# Varying a minibinder against a pyrophosphokinase

The target is 2-amino-4-hydroxy-6-hydroxymethyldihydropteridine pyrophosphokinase from Verrucomicrobiae.

Target sequence: MPTSTRPCGIALGSNLGDRAASLTRASDLLQAQFGAIRQSGLYATEPQNCPPGSPDYINAVVELDCGLEPEALLQATQTIERELGRTRTGIYGEPRTVDLDILYMGSLTHHSPSLTLPHPRLHLRRFVLLPLADIRPGLILPGQSMTVRELLDHLPSGEPEPELIATHW

Starting binder: QSRPWTRGEQEEKLAELAALVERARGAPSGASYAANYERLKRRFEAGLFDEYDQKVVRFMFIAIRRVLAQ

Computed backbone of the complex, before any changes:
Amino acid sequence: MPTSTRPCGIALGSNLGDRAASLTRASDLLQAQFGAIRQSGLYATEPQNCPPGSPDYINAVVELDCGLEPEALLQATQTIERELGRTRTGIYGEPRTVDLDILYMGSLTHHSPSLTLPHPRLHLRRFVLLPLADIRPGLILPGQSMTVRELLDHLPSGEPEPELIATHW
Amino acid sequence: QSRPWTRGEQEEKLAELAALVERARGAPSGASYAANYERLKRRFEAGLFDEYDQKVVRFMFIAIRRVLAQ
Repeated sequence: MPTSTRPCGIALGSNLGDRAASLTRASDLLQAQFGAIRQSGLYATEPQNCPPGSPDYINAVVELDCGLEPEALLQATQTIERELGRTRTGIYGEPRTVDLDILYMGSLTHHSPSLTLPHPRLHLRRFVLLPLADIRPGLILPGQSMTVRELLDHLPSGEPEPELIATHW
Repeated sequence: QSRPWTRGEQEEKLAELAALVERARGAPSGASYAANYERLKRRFEAGLFDEYDQKVVRFMFIAIRRVLAQ
């Protein structure tokens, strides 16, 4: 039976509670499940289209090797979100303390109601491309002709630049 | 039903995890499992082991048992 794996990129974000701790906990659970991962730095971005005084988002990207089918990886990330977003009261459906978004699974393209791979908007998002460039600056994803670094450099100017706040976390 | 483990249960689960980690040393992720175990052990010894550490242990049991079953 083939045991092939592929590199899978996952974006982590939080704007609720102890955001850096939430991302660290999510990364720890991903490591527990998938083994070694590559981590970007942690980045803070100013909230946009949010009420005044809203906390910054903290963002990072990780890459892991996994042999799961796309929907199974989605279930794994959703399980982690639930484990970290639940309170001791056990109320399901409450806002999560961390969001996990699958960015890519190797060179796979996938389209379903619940999951599109590569993520359809990652190439437009500075808060994804900047941390992804920490770990995979030369990556060219399906549907793109430019590397991650080149995509980042070609983004329109005028938006606040995410700020590196930690290299290790 | 994931209630917080007692300190005795934490110690027992970490001992079980250590054995699994040792068996998985030759696997591609073996070094990562070992490093993660050592971090959990240090936190346990420092009295810092919490319910999130417990979740990490549970996830590691599942992952390592799956690797060893291949």

Every structure and outcome here is a computed prediction, not a measurement.

## Binder helix 3 and the target's helices

How does A63L compare with the starting design in predicted affinity? It falls short. Binder Ala63, on helix 3, rests against target Gln33. With leucine there, the binder cannot be placed reliably on the target, perhaps because the larger side chain lacks room.

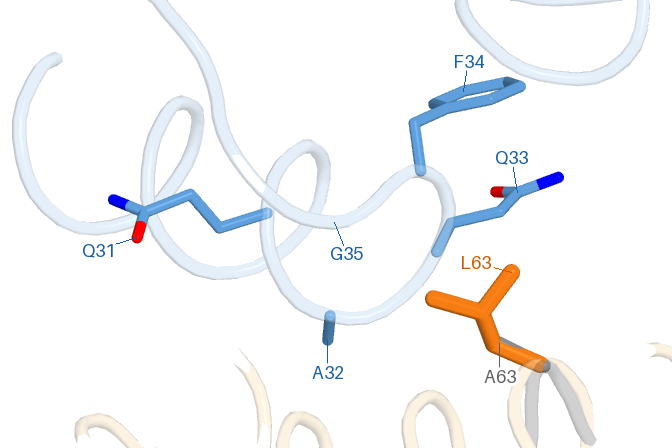
A63L overlaid on the earlier pose near target Gln33, with the old side chain gray, the new one orange and target residues blue. Throughout, dashed lines are the polar contacts of just the one model drawn; the text counts only contacts that most of the models share.

Were the binder to carry R58Y, how would it fare? Likely worse than the start. Binder Arg58 forms a salt bridge with target Glu83. Neutral tyrosine cannot replace that charge pairing, which may be why the modelled complex becomes uncertain.

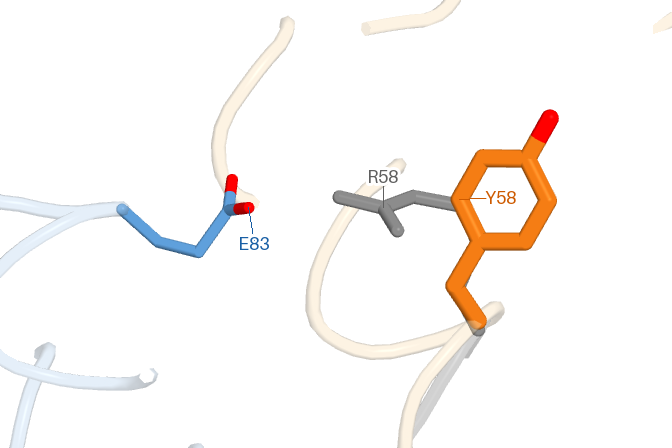
R58Y beside target Glu83.

Would A63F give a better binder than the start? No, it is predicted to give a worse one. An aromatic ring replaces the methyl group against target Gln33, and no dependable arrangement emerges. As with leucine, crowding is a plausible cause.

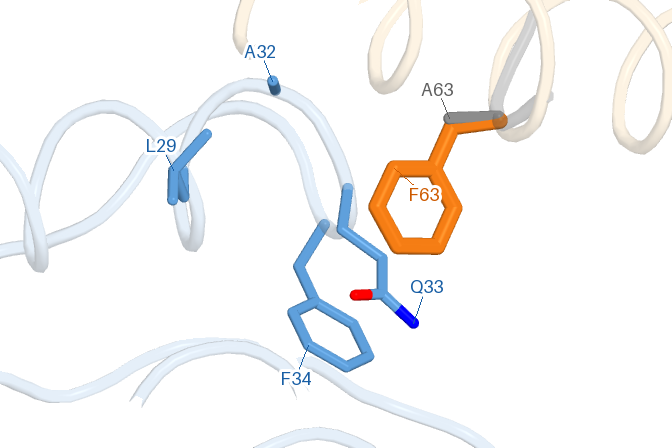
A63F overlaid on the earlier pose near target Ala32, Gln33 and Phe34.

Is predicted binding lower or higher after F59V and A63Y together? Lower. Binder Phe59 lies against target Leu29, Ile80 and Glu83, a largely nonpolar patch suited to its ring. Valine would cover less of it, while tyrosine adds bulk beside target Gln33. The variant's placement is uncertain, and neither substitution can be blamed alone.

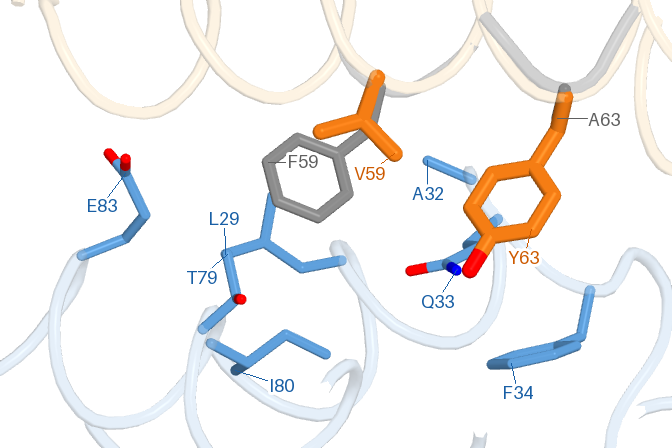
F59V and A63Y overlaid on the earlier pose near target Leu29, Gln33, Ile80 and Glu83.

Does the V56Y variant retain less predicted affinity than the start? Yes, it retains less. Binder Val56 only grazes target Asp28, Leu29 and Ala32, yet tyrosine there leaves the binding geometry unresolved. A light contact need not mean there is space for a ring.

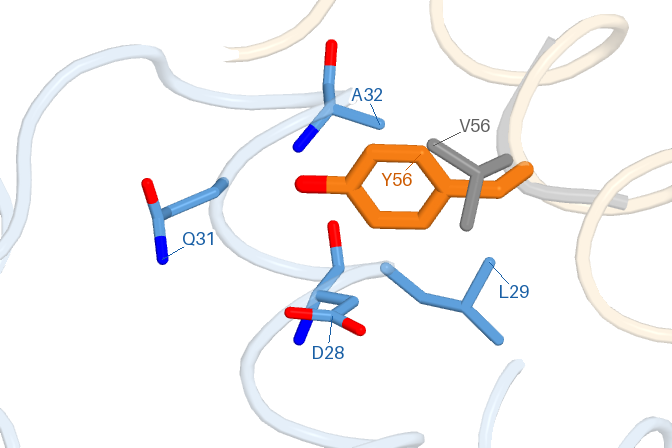
V56Y overlaid on the earlier pose near target Asp28, Leu29 and Ala32.

## Around target Asp28

Would R39A leave the binder binding any differently? Yes, it is expected to bind more weakly. Binder Arg39 reaches from helix 2 to make a salt bridge with target Asp28. Alanine has neither the reach nor the charge, which may explain why the variant has no convincing docked position.

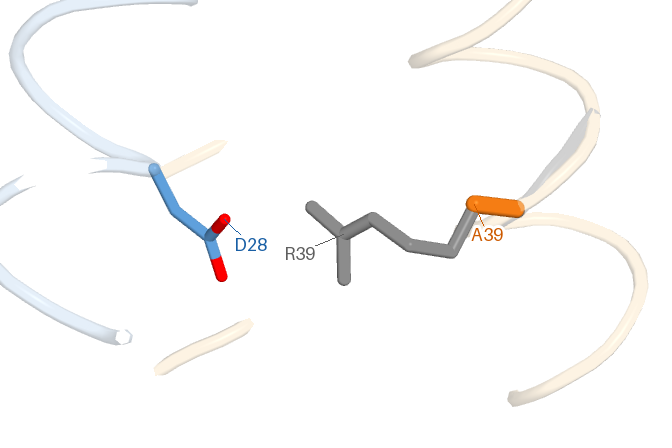
R39A overlaid on the earlier pose beside target Asp28.

How does a variant with Y52A and F59I compare with the start? Its predicted affinity falls short. Binder Tyr52 lies against target Arg25 and Leu84, and binder Phe59 against target Leu29, Ile80 and Glu83. Without both rings, the complex is not modelled reliably. Lost packing is a likely cause, though this round cannot separate the two substitutions.

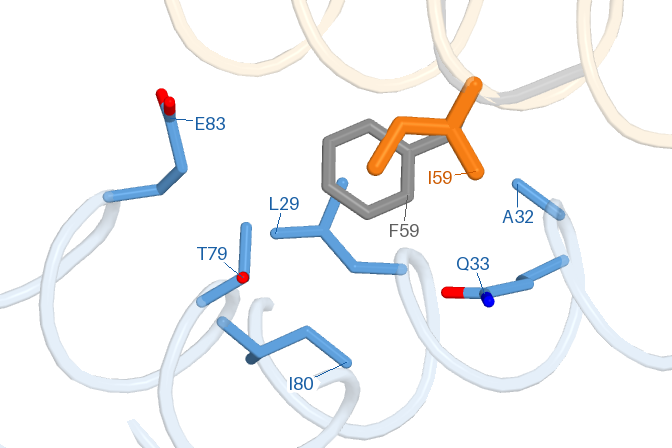
F59I overlaid on the earlier pose near target Leu29, Ile80 and Glu83.

Were the binder to carry Y52F, how would it fare against the start? Likely far better. Binder Phe52 keeps tyrosine's contacts with target Arg25 and Leu84 and adds Asp28 and Leu29. Dropping the hydroxyl, which is costly to bury without a partner, may let the ring settle closer to the target helix. Elsewhere, binder Ser29 gains a hydrogen bond to the backbone of target Phe34. Y52F is carried forward in the best design so far.

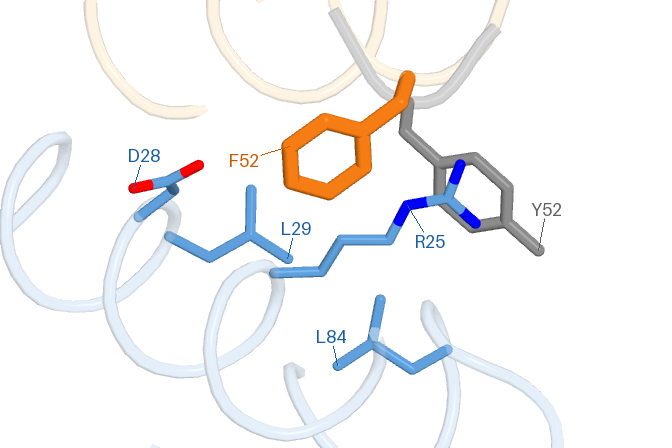
Y52F among target Arg25, Asp28, Leu29 and Leu84.

Would adding V56W give a better binder than the best design so far? No, the prediction is a far worse one. Binder Val56 now brushes target Leu29 and Ala32, and tryptophan leaves no trustworthy fit. Together with V56Y, this suggests that the helices sit too close here for a large aromatic group.

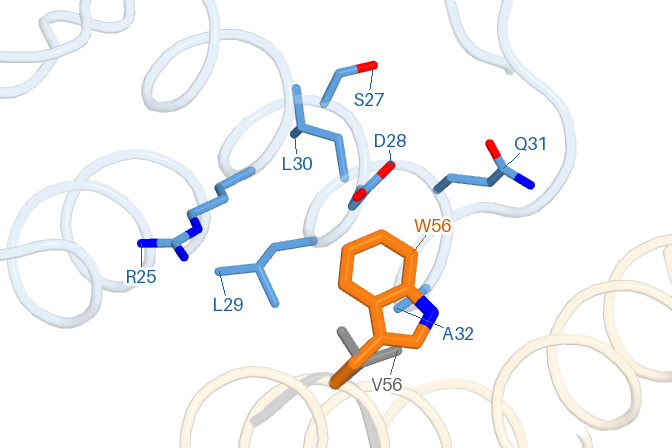
V56W overlaid on the earlier pose near target Asp28, Leu29 and Ala32.

## Binder helix 2 and the target loop

Is predicted binding lower or higher after S32N? Lower. Binder Ser32 sits against target Gly35 and Ala36 and forms a hydrogen bond to the Ala36 backbone. Asparagine keeps only the Gly35 contact. Its longer side chain probably puts the polar group out of position for that bond.

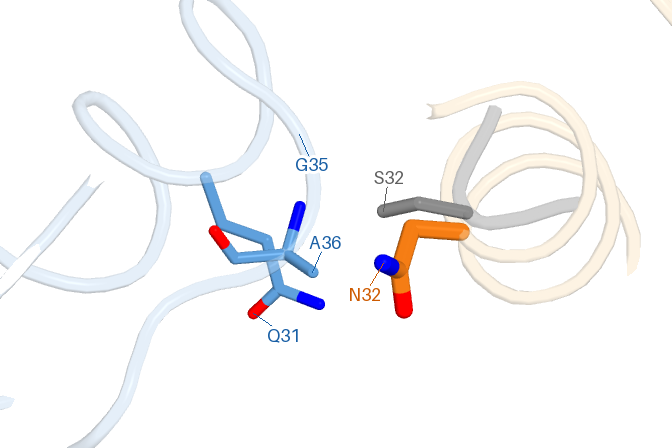
S32N near target Gln31, Gly35 and Ala36.

Does a variant with S29Q and Y33W retain less predicted affinity than the best design so far? No, it holds far more. Binder Gln29 gives up serine's hydrogen bond to target Phe34 and leans on Gly35 instead. Binder Tyr33 only skimmed target Ala32, Gln33 and Gly35, whereas Trp33 forms a hydrogen bond to the target's Ala32 backbone, presumably through its indole NH. Either substitution or both could account for the gain, and both are kept.

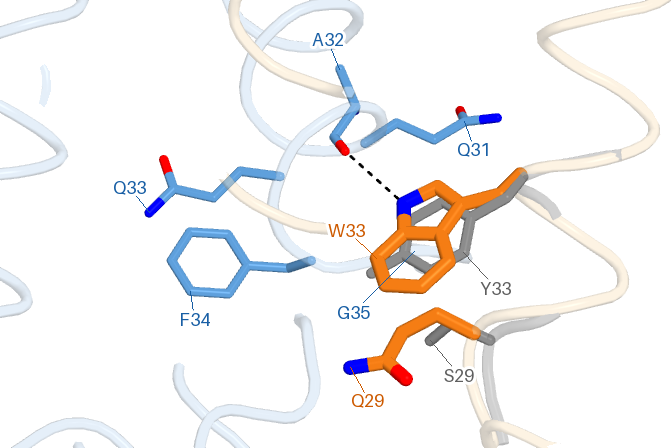
Y33W and S29Q along target residues Gln31 to Gly35.

## Around target Arg25

Would F52D leave the binder binding any differently? Yes, it is predicted to bind far more weakly. Binder Phe52 touches target Arg25, Asp28, Leu29 and Leu84. Aspartate keeps only Arg25, with which it forms a salt bridge, while binder Lys55 trades its salt bridge with target Glu83 for simple packing. The new charge pair apparently cannot repay those losses, and target Asp28 may also repel the aspartate.

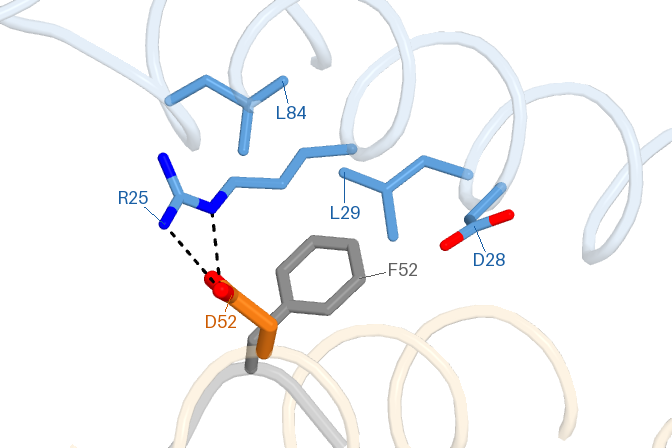
F52D among target Arg25, Asp28, Leu29 and Leu84.

## From target Gln31 to Ala36

How does a variant with W33H and A63Y compare with the best design so far? It falls short in predicted affinity. Binder His33 loses tryptophan's hydrogen bond and only brushes target Gln31 through Gly35. Binder Tyr63 meets target Gln33, as alanine did. Binder Gln29 gains a hydrogen bond to the target's Ala36 backbone, and binder Phe59 picks up target Gln33 and Thr79, but binder Phe52 leaves target Leu84. The lost bond, the added bulk or both may be responsible.

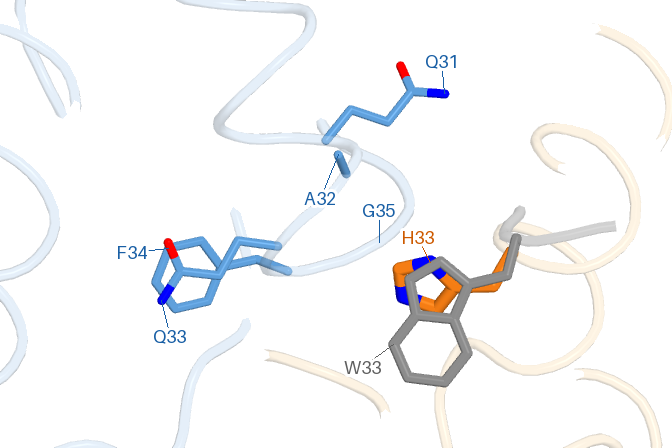
W33H along target residues Gln31 to Gly35.

Were the binder to carry S32N now, alongside its Gln29 and Trp33, how would it fare? Likely worse than the best design so far. Binder Asn32 touches target Gln31 and Gly35, and binder Phe59 gains target Thr79. However, serine's packing and hydrogen bond at target Ala36 vanish again, which suggests that they matter in both backgrounds.

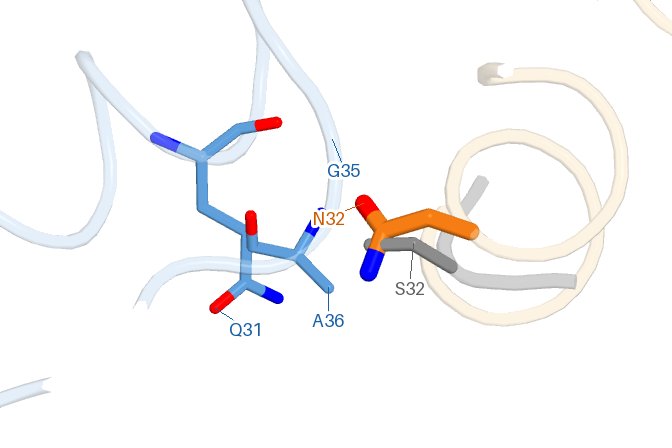
S32N beside target Gln31, Gly35 and Ala36.

Would Q29G with S32F give a better binder? No, the pair is predicted to give a far worse one. Glycine removes the binder side chain resting on target Gly35, and phenylalanine replaces the small hydroxyl bonded to target Ala36 with a bulky ring. The binder's position becomes uncertain, and the share due to each substitution is unknown.

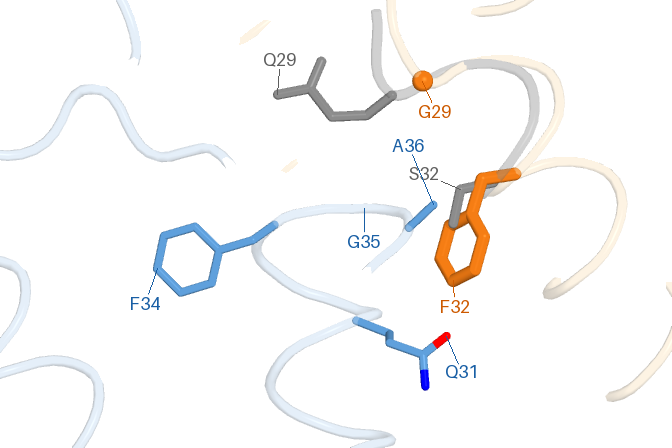
S32F and Q29G overlaid on the earlier pose near target Phe34, Gly35 and Ala36.

Is predicted binding lower or higher after A63G? Higher. Binder Gly63 hardly reaches target Gln33, and binder Ile62 takes up that contact. Binder Lys55 adds packing against target Glu83, and binder Phe59 against target Thr79, although binder Phe52 loses target Leu84. Glycine usually destabilizes a helix, but removing the methyl group may let this end of helix 3 approach more closely. A63G joins the best design so far.

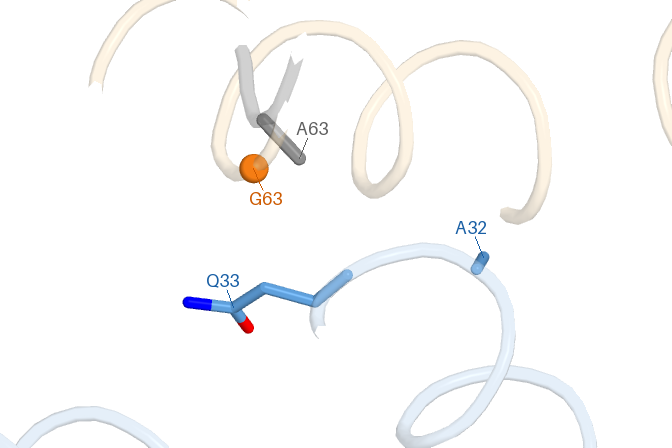
A63G beside target Ala32 and Gln33.

## The binder's N-terminal loop

Does the Q1H variant retain less predicted affinity than the best design so far? No, it retains about the same. Binder Gln1 only grazes target Glu83, and histidine makes no lasting contact, so the position seems to contribute little. Binder Lys55 loses its packing against target Glu83 without evident cost. The substitution is not kept.

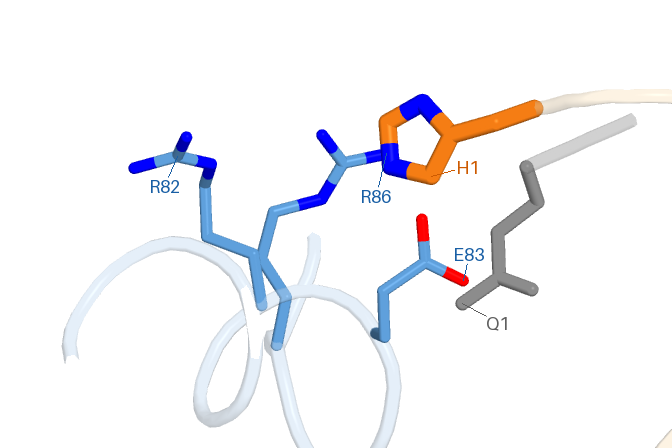
Q1H near target Arg82, Glu83 and Arg86.

## The interface as a whole

The best design overall carries S29Q, Y33W, Y52F and A63G. It is predicted to bind far better than the start, and its interface is modelled with confidence.

Final binder: QSRPWTRGEQEEKLAELAALVERARGAPQGASWAANYERLKRRFEAGLFDEFDQKVVRFMFIGIRRVLAQ

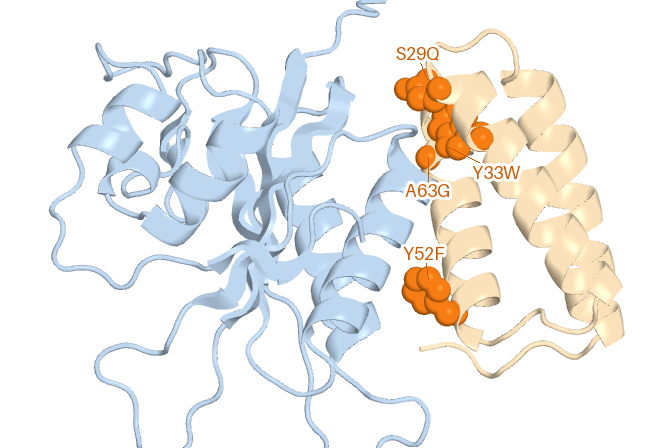
The final complex, with the target pale blue, the binder pale orange and side chains that differ from the start as orange spheres.

On binder helix 3, the predictions favor nonpolar rings against the target's helices: Phe52 on target Arg25, Asp28 and Leu29, and Phe59 on target Leu29, Thr79, Ile80 and Glu83, though Phe59 is never varied alone. They also favor positive charge facing target Glu83, supplied by binder Lys55 and Arg58. Binder Met60, Ile62 and Arg66 contact target Ala32, Gln33 and Leu68 respectively, but are untested.

On helix 2, they favor a small hydrogen-bonding serine at position 32 and the pair Gln29 and Trp33, which together engage the target where its helix runs into a loop. Binder Arg39 seems worth keeping, although its starting salt bridge is absent from the final interface.

The predictions argue against large rings at binder position 56 and added bulk at 63, where glycine does best. They also disfavor a hydroxyl or negative charge at 52, tyrosine at 58 and asparagine at 32.